The binder covered a stretch of β-sheet on a DUF4251 domain-containing protein from an unclassified Mucilaginibacter. This surface offered an open strand edge, which paired with the binder's third strand, and a face rich in aromatic side chains, which lay under its first helix. All structures and binding effects described here were computed rather than measured.

Target sequence: MDVKQLFTALTLLLVSNIGWAQKNESDQIYCTALQQYTLSIDTFYSKYSNNKGAKVKEIFLQKPEFVDSIPSIVNGYTIILITSANQRKLYKDHRNRLTHTIMFPLTNKGSELFITITPYRGELKRNNYTLGVSDGTTIYFKFDCEKQTYVVDKVKNWGI

Starting minibinder, 64 residues, and the first running best: MVTVVENLQQILKKKDVEGIEFERESDSVARAIIRFKDGEYNYTVKFILSPDEFEEAKEKLKSS

In silico complex, binder last:
């Protein structure tokens, strides 16, 4: 192995590690968004429901293609990923109705940086899915220069 | 601030939309109905819009 081949191999290893670290940071912002979303759900139900604390905590989340990994449990909520392979069965197992949650990609619009998470009222009829918009949660981020990462700036609940 | 119209635009950017319908139900309520396919499934997404959101959605989608 000559010196040029060794140097090239070392350079590729370094670049691969850097890309891997950047990808993990991207996944962290989506995990943070989900955490904020579950806190908003808890706050809403504790304020407006007598029995919500005893119910099963499940979120049916459409698997986001832009995130490599999603935690299976977030703030005590079990995250059940909806994929093309299991979606029909998940609906059928829930009387053809499901709270079909979608997390949208990190978006920069104007001076605002945010992630939106929307719980759609889903219904299956034959091969047709109908998703009704009821409300949503938008998590705003700002860059923290001291931490060298994005942190939550504010959380806005919209809709009904 | 993210609105119902922004959420509608996020869906439109993600999928190949087959159709968009705008319906005015009353002086105070409107709907946007978006249809698309994802794999072997047909999707219909229904939005309830205020008159201001309805006009904003129509204007923003006019340029696409």
């Amino acid at each position: 192995m000559d010196v040029k081949q060794l140097f090239t191999a070392l350079t590729l290893l370094l670049v691969s590690n850097i890309g891997w670290a950047q990808k993990n940071e991207s996944d962290q912002i989506y995990c943070t968004a989900l955490q904020q979303y579950t806190l908003s759900i808890d706050t809403f139900y504790s304020k407006y429901s007598n029995n919500k604390g005893a119910k099963v905590k499940e979120i049916f989340l459409q698997k986001p293609e832009f995130v490599d990994s999603i935690p299976s449990i977030v703030n005590g909520y079990t995250i059940i990923l909806i994929t093309s392979a299991n979606q029909r069965k998940l609906y059928k197992d829930h009387r053809n109705r499901l709270t079909h949650t979608i997390m949208f990609p990190l978006t920069n619009k104007g001076s605002e940086l945010f992630i939106t998470i929307t719980p759609y009222r889903g219904e299956l009829k034959r091969n047709n899915y109908t998703l009704g918009v009821s409300d949503g949660t938008t998590i705003y981020f700002k860059f923290d220069c001291e931490k060298q990462t994005y942190v939550v700036d504010k959380v806005k609940n919209w809709g009904i | 601030m993210v609105t119902v119209v922004e959420n509608l635009q996020q869906i439109l950017k993600k999928k190949d939309v087959e159709g968009i319908e705008f319906e005015r139900e009353s002086d105070s309520v409107a709907r946007a109905i978006i249809r698309f396919k994802d794999g072997e499934y047909n999707y219909t997404v229904k939005f309830i819009l205020s008159p201001d959101e309805f006009e904003e959605a129509k204007e923003k989608l006019k340029s696409s």

## Variant 1: positions 1 and 7

With methionine 1 to tyrosine at the binder's N-terminus and asparagine 7 to tyrosine in its first helix, the complex was predicted to hold less tightly than the start. Asn7 had hydrogen-bonded to target Thr118 and Tyr120 and rested against Trp158. Tyr7 instead met target Phe104 and Pro105 in a shifted pose, while Tyr1 lost Met1's contacts with target Glu112 and Lys156. Either swap could have been responsible.

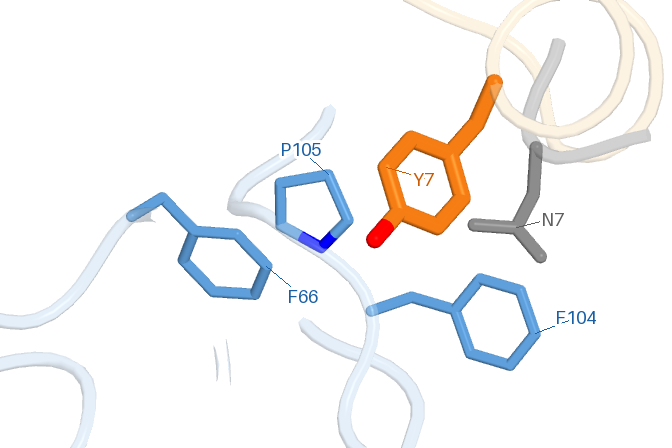
Asparagine 7 to tyrosine near target Phe66, Phe104 and Pro105, with the old binder laid onto the new pose (old side chain gray, new one orange, target residues blue). These views use one predicted model apiece and draw its polar contacts as dashes; some don't hold up in repeat predictions, and the text doesn't count them.

## Variant 2: position 46

The lysine 46 to tyrosine variant, in the third strand, was expected to bind about as well as the running best. Both residues touched target Thr130 and made backbone hydrogen bonds to Leu131 and Val133. The ring added packing against target Leu131 and Gly132 without evident benefit, suggesting that the backbone mattered most here.

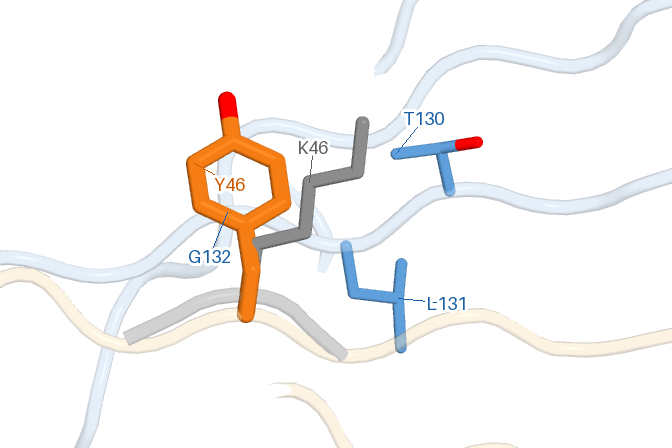
Lysine 46 to tyrosine beside target Thr130, Leu131 and Gly132.

## Variant 3: positions 10 and 41

The predicted affinity conferred by glutamine 10 to methionine with tyrosine 41 to histidine roughly equalled that of the running best. In the helix, Met10 kept the contact with target Phe104 and reached Phe114 and Thr116. In the strand, His41 stayed against target Tyr129, touched Gln87 and hydrogen-bonded to the Ser84 backbone. Binder Asn42, however, lost its hydrogen bonds to target Asn127 and Asn128, so gains and losses may have cancelled.

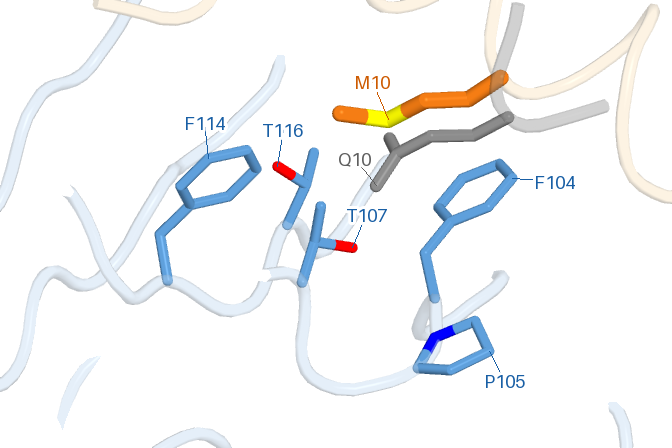
Glutamine 10 to methionine near target Phe104, Phe114 and Thr116.

## Variant 4: positions 42 and 45

The computed outcome of asparagine 42 to leucine with valine 45 to arginine was a greatly destabilized complex. The binder could no longer be placed reliably, leaving no new contacts to read. Both swaps lay in the pairing strand, where Asn42 had hydrogen-bonded to target Asn128 and Val45 had nestled against target Tyr120 and Leu131. A long, charged arginine probably suited that hydrophobic spot poorly, though it was not tested alone.

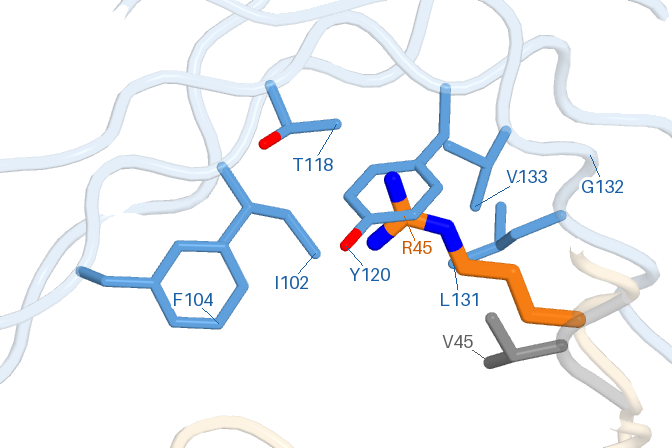
Valine 45 to arginine, laid onto the earlier pose, near target Tyr120, Leu131 and Val133.

## Variant 5: position 15

Lysine 15 to tyrosine, in the first helix, was modelled as an affinity-enhancing swap. Lys15 had made no lasting contact, whereas Tyr15 hydrogen-bonded to target Gln62. Binder Gln10 also gained a hydrogen bond and packing with target Thr116, and binder Lys14 a salt bridge to target Glu65. The tyrosine may have anchored this end of the helix. This variant replaced the start as the running best.

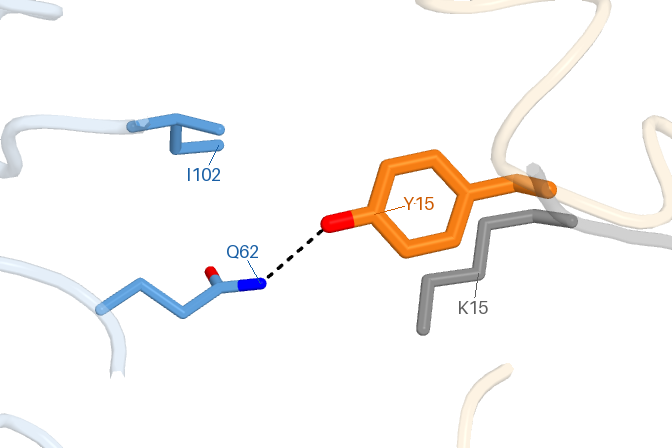
Lysine 15 to tyrosine near target Gln62 and Ile102.

## Variant 6: position 3

The complex with the threonine 3 to aspartate variant was predicted to be tighter than the running best. Early in the helix, Thr3 had only grazed target Trp158, and Asp3 just brushed both Lys156 and Trp158. Binder Val2 gained a backbone hydrogen bond to target Lys156, and binder Val45 gained packing against target Tyr120. Such light contacts explained little, although attraction between aspartate and lysine may have helped. Asp3 was carried forward with Tyr15.

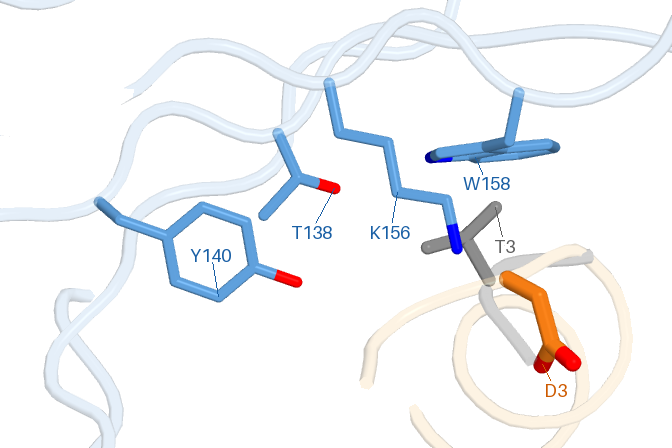
Threonine 3 to aspartate near target Tyr140, Lys156 and Trp158.

## Variant 7: positions 11 and 45

The variant combining isoleucine 11 to phenylalanine with valine 45 to leucine was expected to bind far less tightly than the running best. Each position kept its target partners: Phe104 and Tyr120 for the helix residue, Tyr120 and Leu131 for the strand residue. Binder Asn7 and Gln10 lost packing against target Thr118 and Thr116, respectively. The larger side chains may have crowded the interface, but the contacts did not explain so large a drop.

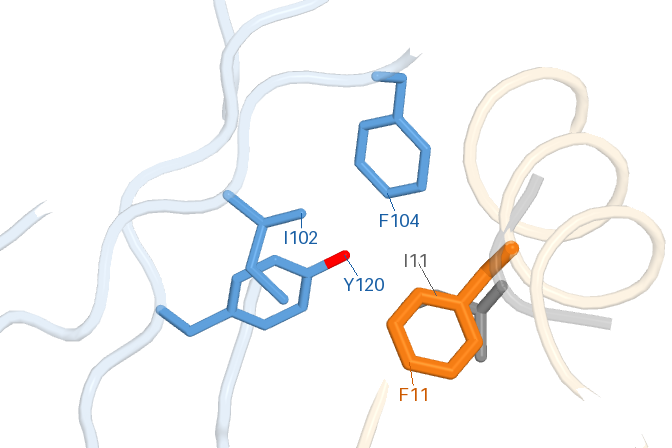
Isoleucine 11 to phenylalanine near target Ile102, Phe104 and Tyr120.

## Variant 8: position 46

The computed affinity conferred by lysine 46 to tyrosine, now alongside Asp3 and Tyr15, about matched that of the running best. As before, the backbone pairing held and the ring added contact with target Leu131 and Gly132. Lysine stayed.

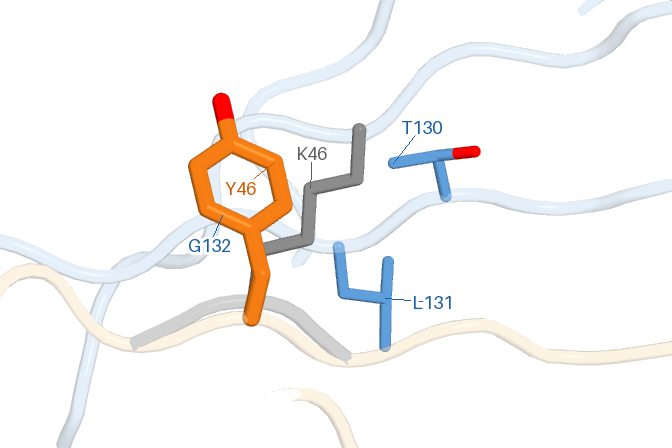
Lysine 46 to tyrosine alongside target Thr130, Leu131 and Gly132.

## Variant 9: position 10

Glutamine 10 to lysine was predicted to destabilize the complex. Lys10 still lay against target Phe104, but traded glutamine's packing and hydrogen bond with target Thr116 for a hydrogen bond to Thr107. Binder Val2 lost its bond to target Lys156, and binder Lys14 its contact with target Ile102. Since methionine had been tolerated in variant 3, the trouble may have been a charge on this aromatic patch.

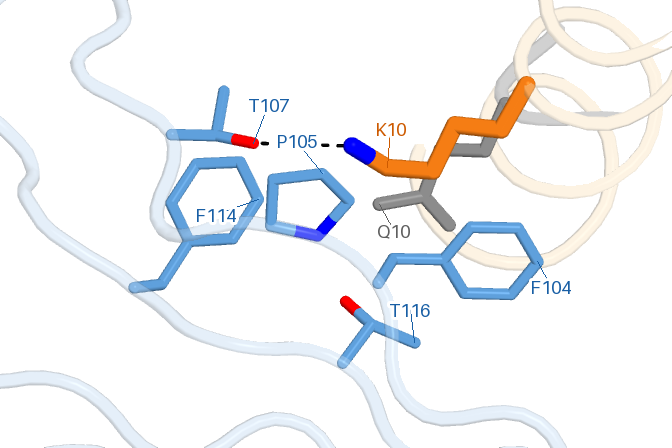
Glutamine 10 to lysine near target Phe104, Thr107 and Thr116.

## Variant 10: positions 6 and 11

Glutamate 6 to leucine with isoleucine 11 to glutamine, both in the first helix, was an affinity-reducing change in the prediction. Glu6 had formed a salt bridge with target Lys109, while Leu6 found no steady partner. Gln11 kept target Phe104 but left Tyr120 for Pro105 as the binder shifted. A polar group at this hydrophobic site was a plausible cost, though the two swaps were not separated.

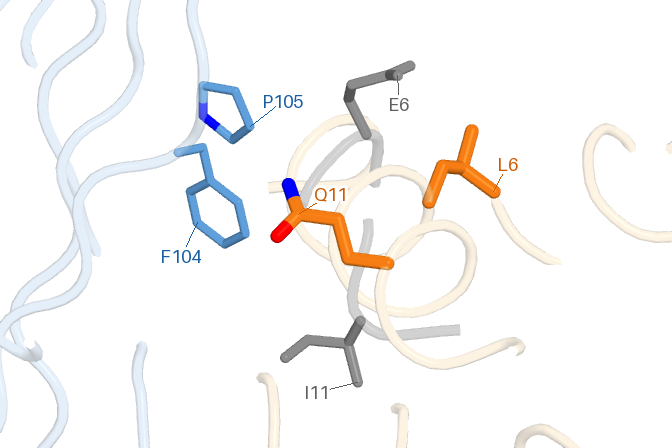
Isoleucine 11 to glutamine and glutamate 6 to leucine, with target Phe104 and Pro105 and the old binder laid onto the new pose.

## Variant 11: position 42

The modelled complex with the asparagine 42 to threonine variant was about as tight as the running best. Thr42 gave up the hydrogen bond to target Asn128 but preserved backbone pairing with Asn127 and Tyr129. Threonine sits comfortably in strands, and the lost bond appeared dispensable.

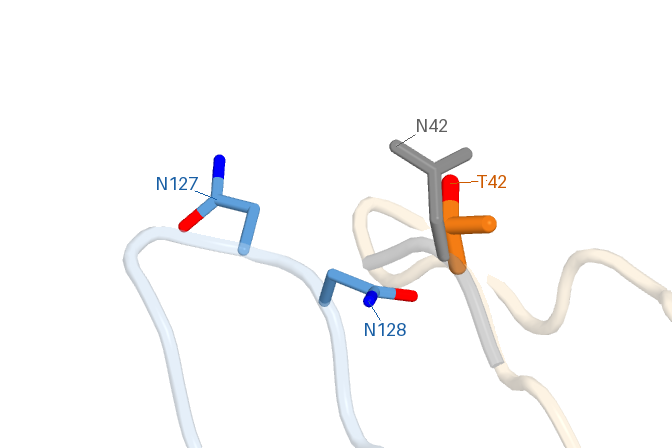
Asparagine 42 to threonine beside target Asn127 and Asn128.

## Variant 12: position 6

The glutamate 6 to valine variant was expected to bind about as well as the running best. Val6 leaned on target Phe114 in place of the salt bridge to Lys109. Binder Val2 lost contacts, while binder Asp3 gained a salt bridge to target Lys156 and a hydrogen bond to target Tyr140, perhaps compensating. Glutamate stayed.

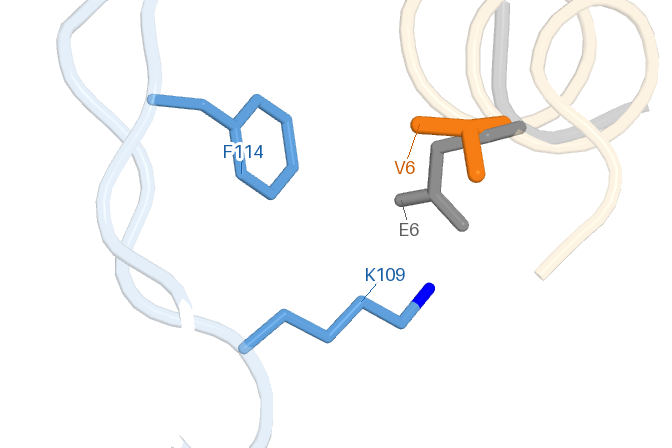
Glutamate 6 to valine near target Lys109 and Phe114.

## Variant 13: positions 11 and 47

The predicted affinity conferred by isoleucine 11 to valine with phenylalanine 47 to histidine exceeded that of the running best. In the helix, the smaller Val11 kept target Phe104 but let go of Tyr120. From the strand, His47 retained the contact with target Val133 and added packing and a hydrogen bond to Tyr120. Binder Ile48 gained contact with target Ser134, while binder Asn7 lost its hold on target Thr118. The swaps may have complemented each other around the target tyrosine; neither was isolated, and both were carried forward.

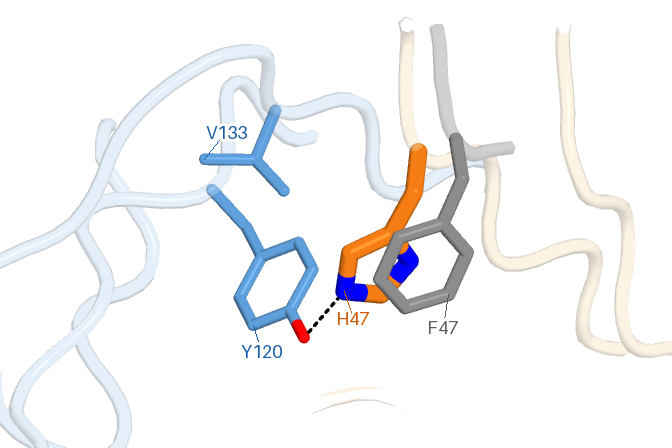
Phenylalanine 47 to histidine near target Tyr120 and Val133.

## Variant 14: position 45

Valine 45 to isoleucine left the computed stability of the complex essentially unchanged. Like valine, Ile45 sat against target Tyr120 and Leu131. Both are hydrophobic and β-branched, which suits a strand, and the extra carbon seemed to fit without adding anything. Valine stayed.

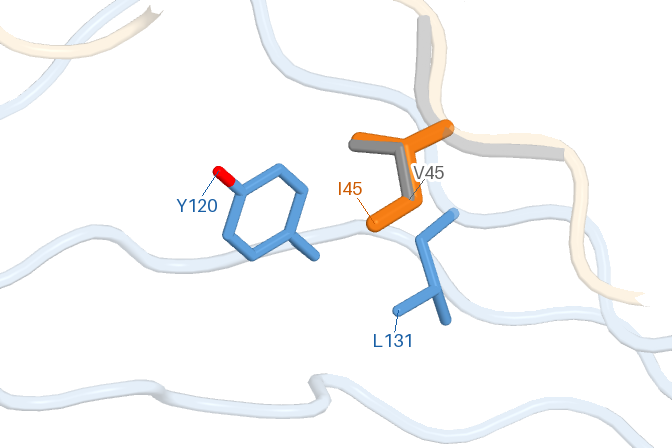
Valine 45 to isoleucine near target Tyr120 and Leu131.

## Variant 15: position 7

Asparagine 7 to aspartate was modelled as a strongly affinity-reducing swap. Asn7 had rested on target Trp158, but Asp7 met target Phe104 in a shifted pose. Binder Val4 also left target Trp158, and the salt bridge from binder Glu6 to target Lys109 broke. With size almost unchanged, the likely cause was the cost of burying a negative charge against the aromatic face.

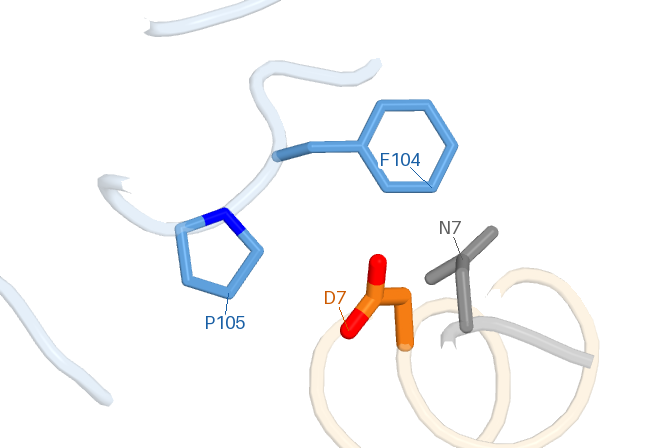
Asparagine 7 to aspartate near target Phe104 and Pro105, with the old binder laid onto the new pose.

## Variant 16: position 49

The complex with the leucine 49 to asparagine variant was predicted to be far weaker than the running best, and no dependable binding arrangement emerged. Leu49, in the third strand, had only skimmed target Ile160, too slight a contact to explain the loss. The leucine may instead have supported the binder's own fold.

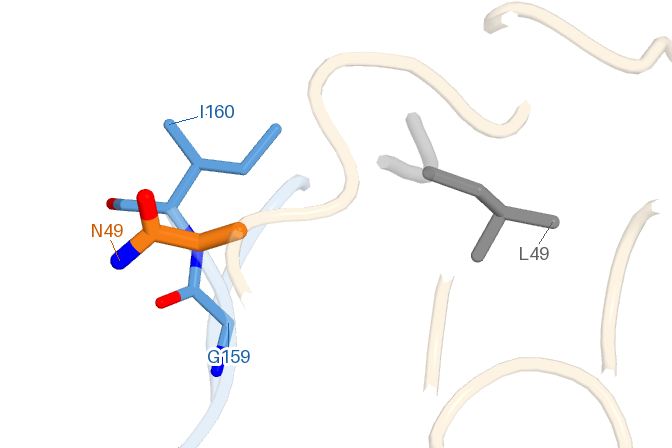
Leucine 49 to asparagine, laid onto the earlier pose, near target Gly159 and Ile160.

## The final design and what the target favored

Variant 13 was the overall best, with predicted binding far better than the start. It carried threonine 3 to aspartate, isoleucine 11 to valine, lysine 15 to tyrosine and phenylalanine 47 to histidine.

Final sequence: MVDVVENLQQVLKKYDVEGIEFERESDSVARAIIRFKDGEYNYTVKHILSPDEFEEAKEKLKSS

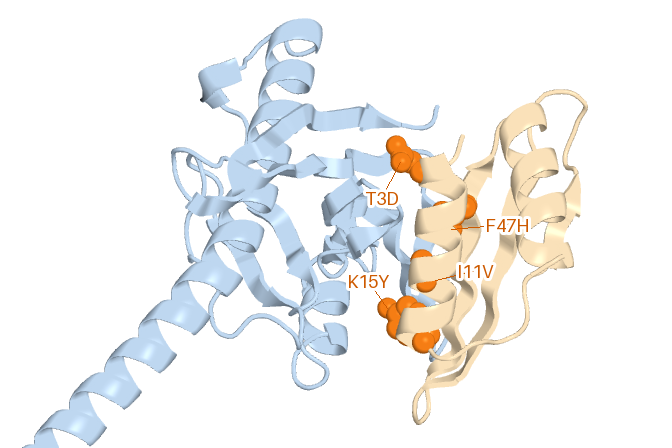
The whole final complex, with the target pale blue, the binder pale orange and side chains that differ from the start as orange spheres.

The predictions favored a binder strand whose backbone, at positions 42, 44, 46 and 48, paired with the target edge from Asn127 to Val133. Side-chain identity seemed to matter little in the single swaps at binder positions 42 and 46. Around target Phe104 and Tyr120, they favored compact binder residues: valine or isoleucine at 45, and valine at 11 together with a hydrogen-bonding histidine at 47. Along the binder's helix, they favored aspartate at 3 near target Lys156, asparagine at 7 against target Trp158, an uncharged residue at 10 and tyrosine at 15 reaching target Gln62. Binder position 6 accepted glutamate or valine.

The predictions argued against aspartate at binder position 7, lysine at 10 and asparagine in place of Leu49. Paired swaps also cast doubt, less conclusively, on tyrosine at 7, bulky or polar residues at 11, and arginine or leucine at 45.